# Editing a minibinder against a SnoaL-like protein

The starting design is a helical minibinder of 89 residues, set against a SnoaL-like domain-containing protein from Sordariomycetes, possibly just one domain of it. Every structure and outcome here is computed, and none comes from an experiment.

Target: MSEIQLNSNSVSLGDWVDELFKKIFFQPDDALSKEVFTEYIAPDLLVRYNHSRFTYDQFLDAITQGRMKDSMSIQSNDEIQAWDAPDGSGAGCVAHMSLFTLTDKQTNQAVKSSSLILANVQVRDGKRVLAELTEIAK

Starting binder: SMFAFYALQLALKIAMEDPDQREEMLRVAKLNAQDALEAGVLPSDVAMLEDIRRKLEDVDREHGGETPEIREYIAESFRLIDELIRQAQ

Folding the sequences together gives this model.
């Protein structure tokens, strides 16, 4: 099995969300991260992150600043549940739990972190986009 | 966690600039400082924490006397940020 294609509506929702997050967070190429964000995140995105809410622009800014400070590597990623929309479009919801490491780029000091997410994936103009994200991070 | 300091900085920026959101954003700033304390800090965070503290000092100077709720959230946030700095050192 080769690379997961984000323009595919037939790959499982869990695999699609995993590849989306891999490209945005868990790889070193900043230009790729921003390109994927721009292509596959809905411009009306709502993010809930613990006590906070981010708009599309705030979430992009947070990611850009976070990538300047830290690199991120995934240790495990477990799908908890997925719901595929019955219309067969490729839309739906998925929840997963990730364990990952943030490594400070200046000091090489690292912290472990975890994230439980619920992703709402819509299909717009025939393409999957992330439309809502709820995250509990610690 | 990954975005806690960004969320704290964003909350302080909004609290300084937007009177309609000021009290709520100071509450959010306090809560993000609490989250950071539970998650833990590294010595490399000290410079950022000191900058956050300076931004809170600016909010306190400009708006700290507006209501008891604002005063309380600012005071709690100072205590939490000072503890974060202490733990990072």
């Amino acid at each position: 099995m080769s690379e997961i294609q984000l323009n595919s509506n037939s790959v499982s929702l869990g695999d699609w969300v995993d590849e989306l997050f891999k490209k945005i967070f868990f790889q070193p190429d900043d230009a790729l991260s921003k390109e994927v964000f721009t292509e596959y995140i809905a411009p009306d995105l709502l993010v809930r992150y613990n006590h906070s809410r981010f708009t599309y622009d705030q979430f992009l800014d947070a990611i850009t600043q976070g990538r300047m400070k830290d690199s991120m590597s995934i240790q495990s990623n477990d799908e908890i549940q997925a719901w595929d929309a019955p219309d067969g479009s490729g839309a739906g919801c998925v929840a997963h739990m990730s364990l990952f490491t943030l490594t400070d780029k200046q000091t090489n000091q690292a912290v472990k972190s975890s994230s439980l997410i619920l992703a709402n994936v819509q299909v717009r103009d025939g393409k999957r986009v992330l439309a809502e994200l709820t995250e509990i991070a610690k | 966690s990954m975005f806690a300091f960004y969320a704290l900085q964003l909350a302080l920026k909004i609290a300084m600039e937007d009177p309609d959101q000021r009290e709520e954003m100071l509450r959010v700033a306090k809560l993000n400082a609490q989250d950071a304390l539970e998650a833990g800090v590294l010595p490399s965070d000290v410079a950022m924490l000191e900058d956050i503290r300076r931004k809170l000092e600016d909010v306190d100077r400009e708006h700290g006397g507006e209501t008891p709720e604002i005063r309380e959230y600012i005071a709690e946030s100072f205590r939490l940020i000072d503890e974060l700095i202490r733990q990072a050192q």

The binder's N-terminus and first helix lay M2, F3, Y6, A7 and L10 across a largely hydrophobic target surface that includes F25, Y49 and F54. Its second helix meets target H51 and S52. Farther along, binder L42 rests against target Q109 and V111, and D45 in the third helix forms a salt bridge with target K69.

Each round edits the reference, the best design so far. Edited residues always belong to the binder.

## Round 1: M2→W, V28→F and L31→H

What do these edits do to predicted affinity? They lower it sharply, and the reference stays.

In the reference, M2 nestles among target F25, M72 and L102, while V28 grazes target H51 and L31 leans on it. The variant cannot be placed reliably, so its contacts are unknown. A rigid tryptophan may fit poorly where flexible methionine sits, but any of the edits could be responsible.

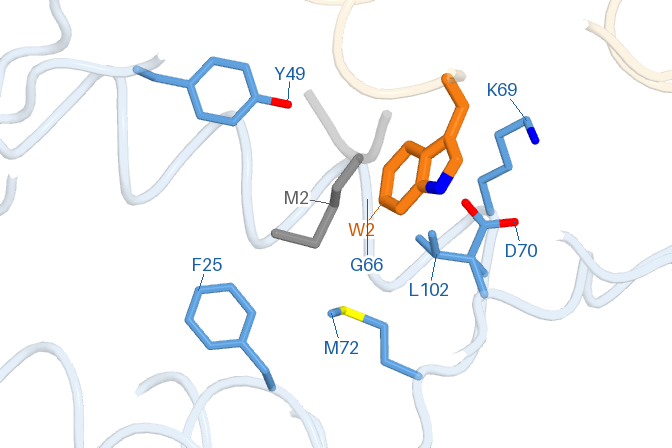
M2→W laid onto the earlier pose near target F25, M72 and L102, with the old side chain gray, the new one orange and target residues blue. Only one of the repeated predictions is pictured each time, with dashes for its possible hydrogen bonds; the description keeps to bonds found in a majority of the models.

## Round 2: A7→Y, D35→T and M48→Y

Is predicted binding gained or reduced with this set? It is reduced, and the edits are dropped.

Beforehand, A7 touches target F54, D35 hydrogen-bonds to target H51, and M48 lies along target K69. The variant has no dependable pose. Tyrosine may crowd the space alanine occupies, and threonine may fall short of the histidine.

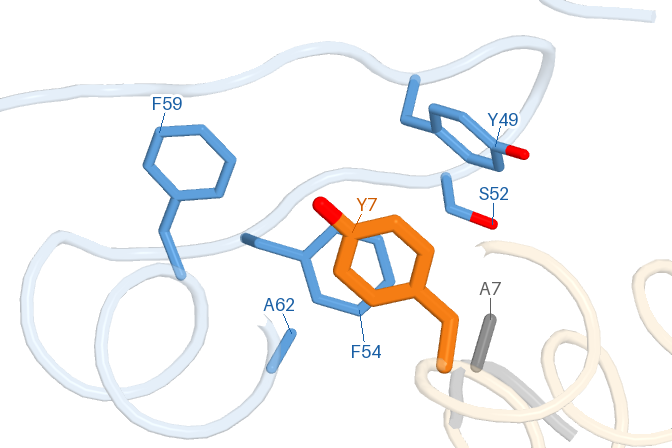
A7→Y with target Y49, S52 and F54.

## Round 3: V28→I and M48→E

What happens to binding in this variant? It is predicted to go up, and the variant becomes the reference.

Isoleucine's extra carbon turns a glancing touch into real packing against target H51. On the third helix, E48 replaces methionine's nonpolar contact with a salt bridge to target K69, a lysine already paired with binder D45. Both changes make chemical sense, though their shares of the gain cannot be separated.

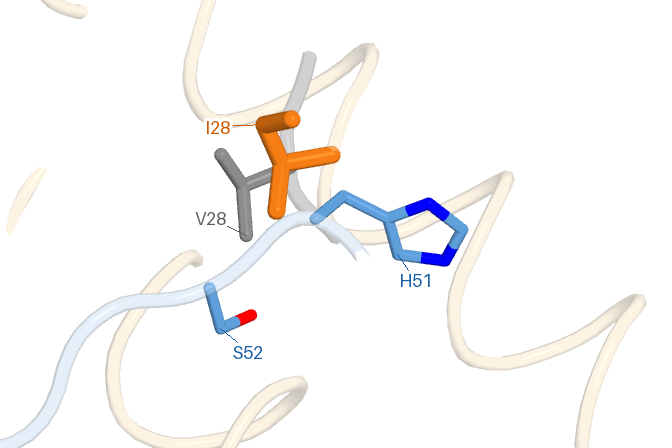
V28→I beside target H51 and S52.

## Round 4: F3→W and E48→K

Would this variant bind less well than the reference? Yes, the prediction is weaker binding, so it is set aside.

F3 sits among target F25, Y49, F54, F59, A62 and I63. Tryptophan keeps much of this but loses F59 and I63, suggesting that the larger ring seats less well. K48 gives up the salt bridge to target K69, now a like charge, and only brushes target Q65. Binder L42 and P43 also lose target Q109. Either edit could account for the decline.

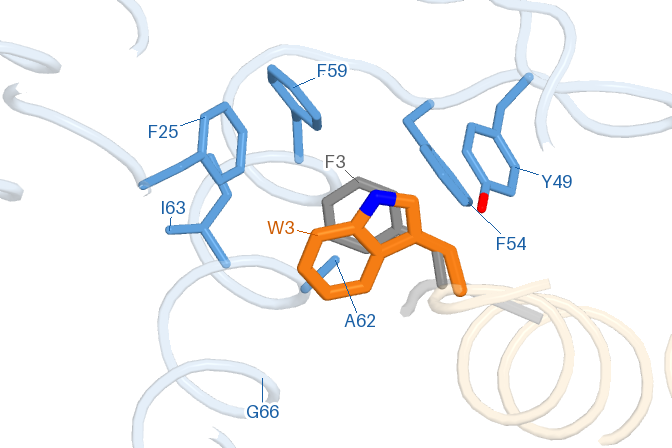
F3→W among target F25, Y49, F54, F59 and I63.

## Round 5: Y6→M

Does Y6→M make the binder stickier? No, it is modelled as less sticky, and tyrosine stays.

Y6 spreads across target F54, Q58, D61, A62 and Q65 and hydrogen-bonds to D61. Methionine still reaches F54, D61 and A62, but loses both glutamines and the hydrogen bond. This partly polar surface seems to suit a broad ring carrying a hydroxyl.

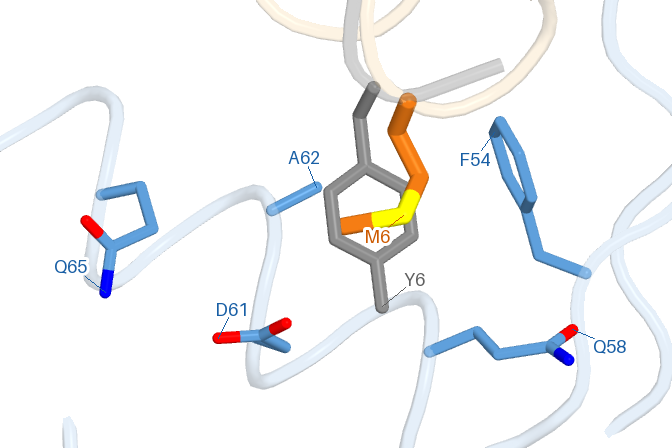
Y6→M with target F54, Q58, D61, A62 and Q65.

## Round 6: A4→F

Will A4→F let the binder engage the target more strongly? Yes, much more strongly by prediction, and this is the new reference.

Alanine scarcely reaches target Y49, whereas phenylalanine lies against both Y49 and target A137. Binder S1 moves its hydrogen bond from target Y49 to S113, and binder D35 gains one to target N50. The gain belongs to this single edit, though it could arise from the added packing, the nearby adjustments or both.

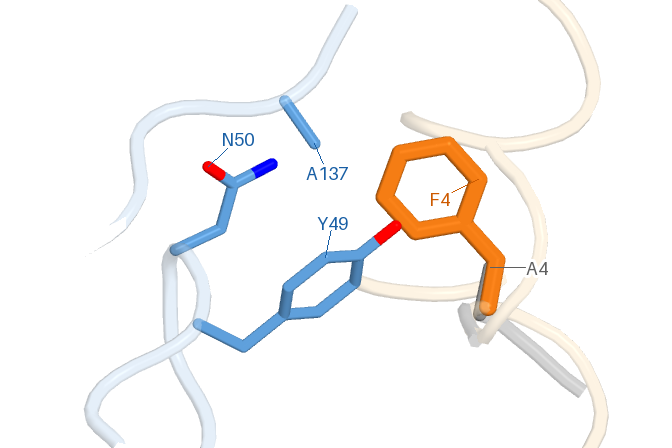
A4→F near target Y49, N50 and A137.

## Round 7: F4→T, M25→Q and V46→R

What does this trio do to computed affinity? It leaves it about unchanged, so the reference keeps F4.

T4 makes no lasting contact with the target, and neither do positions 25 and 46, before or after editing. The hydrogen bonds gained in round 6 disappear, and binder S1 returns to target Y49. The contacts do not explain why the prediction holds up, but an aromatic ring at position 4 is evidently not essential.

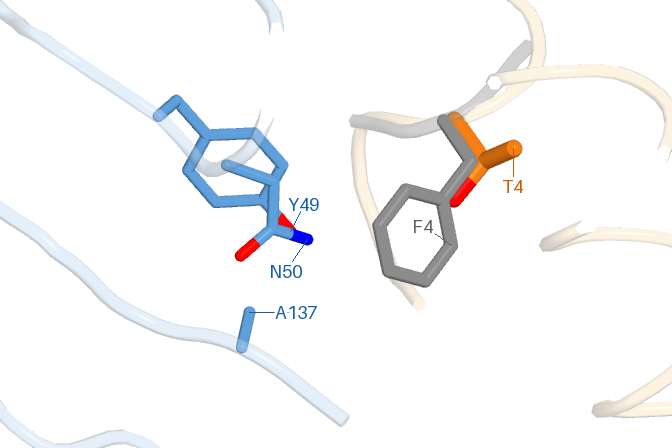
F4→T near target Y49, N50 and A137.

## Round 8: Y6→V, A7→G and L31→F

Is binding gained or reduced here? It is greatly reduced in the prediction, and nothing is kept.

V6 retains only target F54 and A62, giving up the hydrogen bond to target D61. G7 lacks the methyl group that met target F54, and glycine also tends to destabilize helices. F31 touches target H51 as leucine does. The thinner contact along the first helix is the likeliest cause, in keeping with round 5.

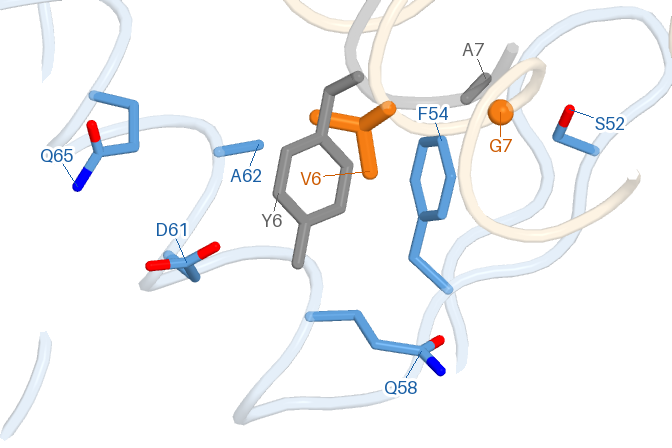
Y6→V and A7→G with target F54, Q58, D61 and Q65.

## Round 9: M2→H, F4→M and Y6→H

What happens to binding with these edits? It is expected to fall steeply, so the reference stands.

The variant yields no trustworthy pose. The edits disturb M2's contact with target F25, M72 and L102, F4's with target Y49 and A137, and Y6's around target D61. Histidine may be too polar for the first site and too short for the last, but no edit is tested alone.

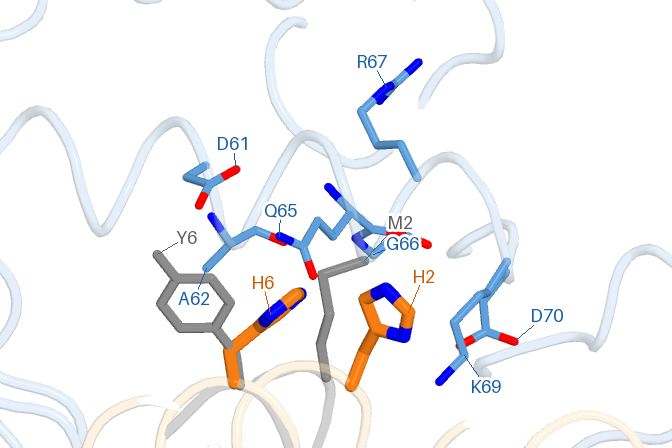
Y6→H and M2→H laid onto the earlier pose near target D61, Q65, G66 and K69.

## Round 10: N32→Y

Would the N32→Y variant bind less well than the reference? Yes, far less well by prediction, and it is not adopted.

The small amide of N32 hydrogen-bonds to target S52. With tyrosine there, the complex cannot be modelled with confidence. One possibility is that the ring lacks room among its present neighbors, which include binder F4 beside target Y49.

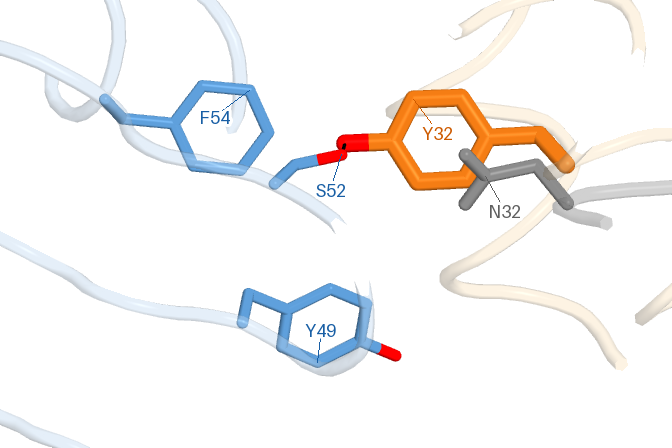
N32→Y with target Y49, S52 and F54.

## Round 11: F3→V

Does F3→V make the binder stickier? No, it is predicted to be far less sticky, and F3 remains.

No reliable pose survives this single edit. Valine is hydrophobic, but probably much too short to span the target pocket from F25 and Y49 to F59 and I63. Together with round 4, this suggests that size and shape matter here as well as hydrophobicity.

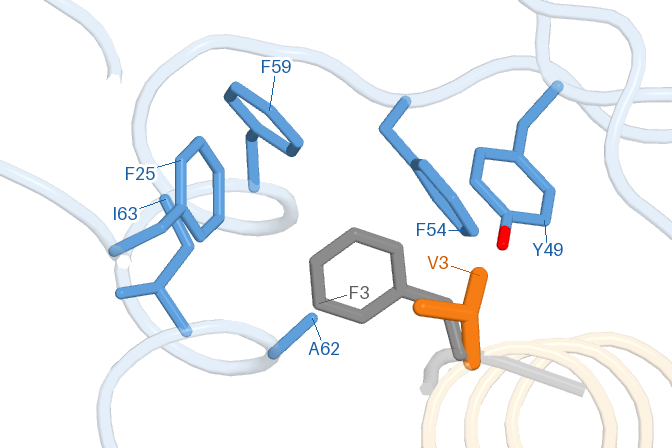
F3→V among target F25, Y49, F54, F59 and I63.

## Round 12: S1→T, L10→E and D35→E

Will these edits let the binder engage more strongly? No, modelled binding is much weaker, and they are discarded.

In the reference, S1 hydrogen-bonds to target Y49 and S113, L10 covers target F54, and D35 hydrogen-bonds to target N50 and H51. The variant's placement is too uncertain to read. A charge against the F54 ring is a plausible problem, although the two conservative edits could also upset hydrogen-bond geometry.

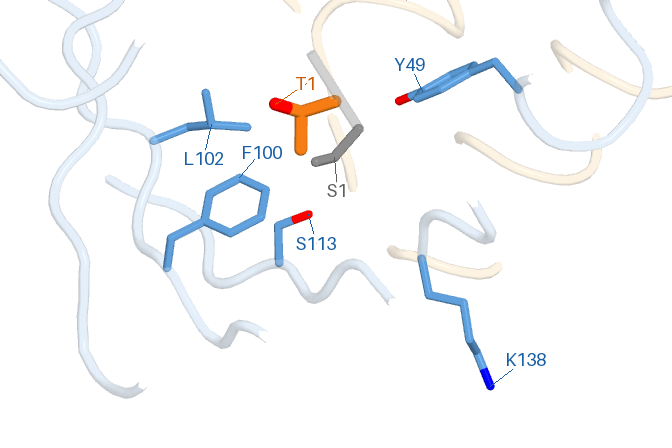
S1→T laid onto the earlier pose near target Y49, S113 and K138.

## Round 13: L31→N, D35→T and L42→F

What does this combination do to predicted affinity? It lowers it greatly, leaving the reference in place.

N31 only skims target H51, and T35 loses the hydrogen bonds to target N50 and H51. F42 makes none of leucine's contacts with target D104, Q109, A110 and V111. The binder shifts, separating its P43 from target T107 and Q109 and its D45 from target K69. This side of the interface appears to loosen as a whole, with no single edit clearly to blame.

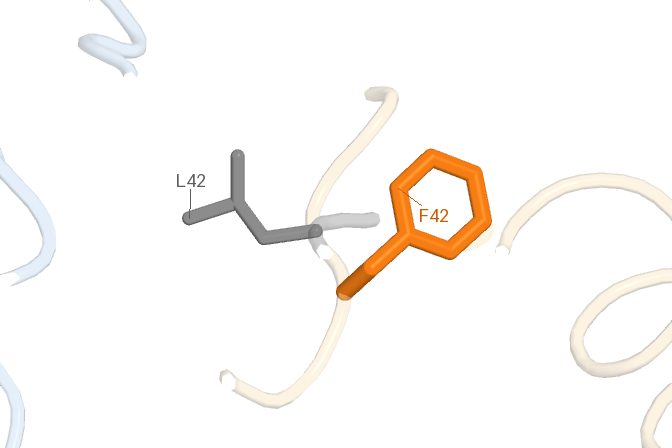
L42→F with the old binder laid onto the new pose, and no target residue close enough to draw.

## Round 14: N32→Y and V46→R

Is predicted binding gained or reduced with this pair? It is heavily reduced, and the reference is unchanged.

As in round 10, tyrosine replaces the asparagine bonded to target S52, and no credible pose emerges. V46 has no persistent target contact in the reference, and arginine there fails to offset the loss.

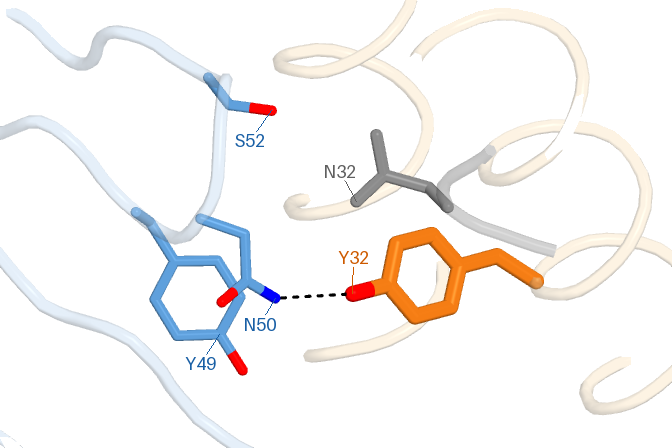
N32→Y with target Y49, N50 and S52.

## Round 15: A39→G

What happens to binding with A39→G? It is predicted to stay about level, so alanine is retained.

A39 only grazes target V111, K112 and K138. Glycine still brushes V111 and K112, so the methyl group seems to contribute little.

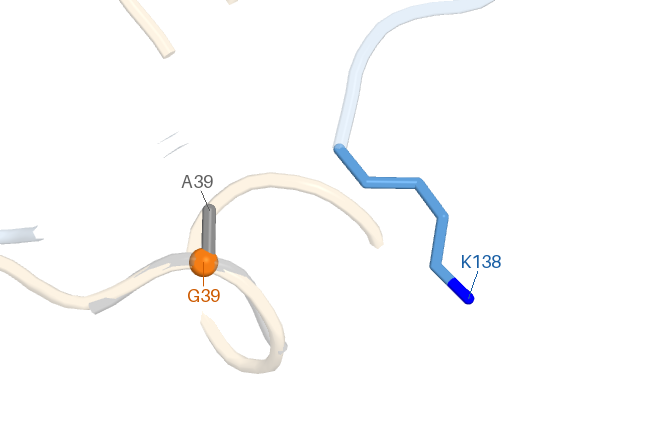
A39→G near target K138.

## Round 16: F4→T, M25→Q and N32→Y

Would this variant bind less well than the reference? No, it is predicted to bind better, and it becomes the reference.

Y32 hydrogen-bonds to target S52 and to the backbone of target Y49, H51 and S52. T4 trades phenylalanine's packing for hydrogen bonds to target Y49, which binder A7 now also touches. Q25 stays clear of the target. Binder L31 loses target H51, and binder D35 loses target N50.

Y32 fares badly in both variants that retain F4, while T4 and Q25 bring no gain in round 7, where they accompany R46. A reasonable inference is that the smaller residue at position 4 makes room for Y32, though a role for Q25 cannot be excluded.

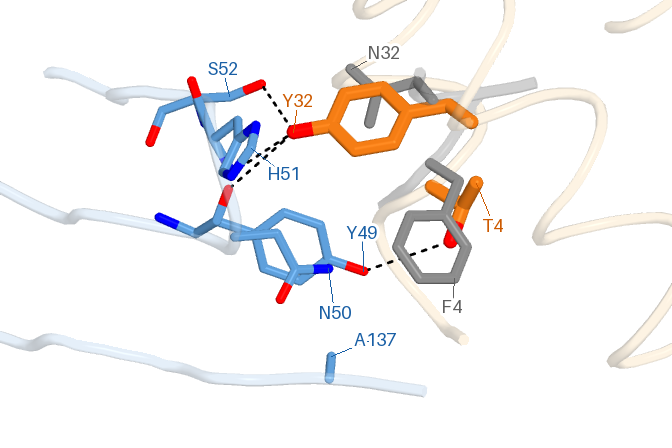
N32→Y and F4→T with target Y49, N50, H51, S52 and A137.

## The resulting design

The round 16 variant is the best overall, with a confidently modelled interface and far better predicted binding than the start. It carries A4→T, M25→Q, V28→I, N32→Y and M48→E.

Final binder: SMFTFYALQLALKIAMEDPDQREEQLRIAKLYAQDALEAGVLPSDVAELEDIRRKLEDVDREHGGETPEIREYIAESFRLIDELIRQAQ

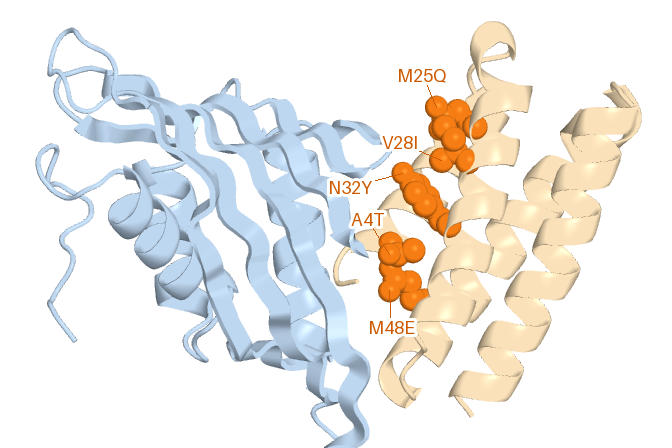
The whole final complex, with the target pale blue, the binder pale orange and side chains that differ from the start as orange spheres.

## What this target wants

The predictions favor phenylalanine at binder position 3, filling the target's hydrophobic pocket, and tyrosine at 6, covering target F54 and bonding to D61. Single edits support both. Less directly, they favor flexible M2, small A7 and nonpolar L10 around them.

Along the target's Y49 to S52 stretch, they favor T4 and Y32 together as hydrogen-bonding partners, with I28 against target H51. F4 also does well when paired with N32. Toward the third helix, the favored design keeps L42 against target V111 and offers acidic residues at 45 and 48 to target K69.

The predictions argue against shrinking binder F3 or Y6 and against combining F4 with Y32. With less certainty, since these edits come in groups, they also disfavor tryptophan at 2 or 3, a charge at 10, phenylalanine at 42 and a positive charge at 48.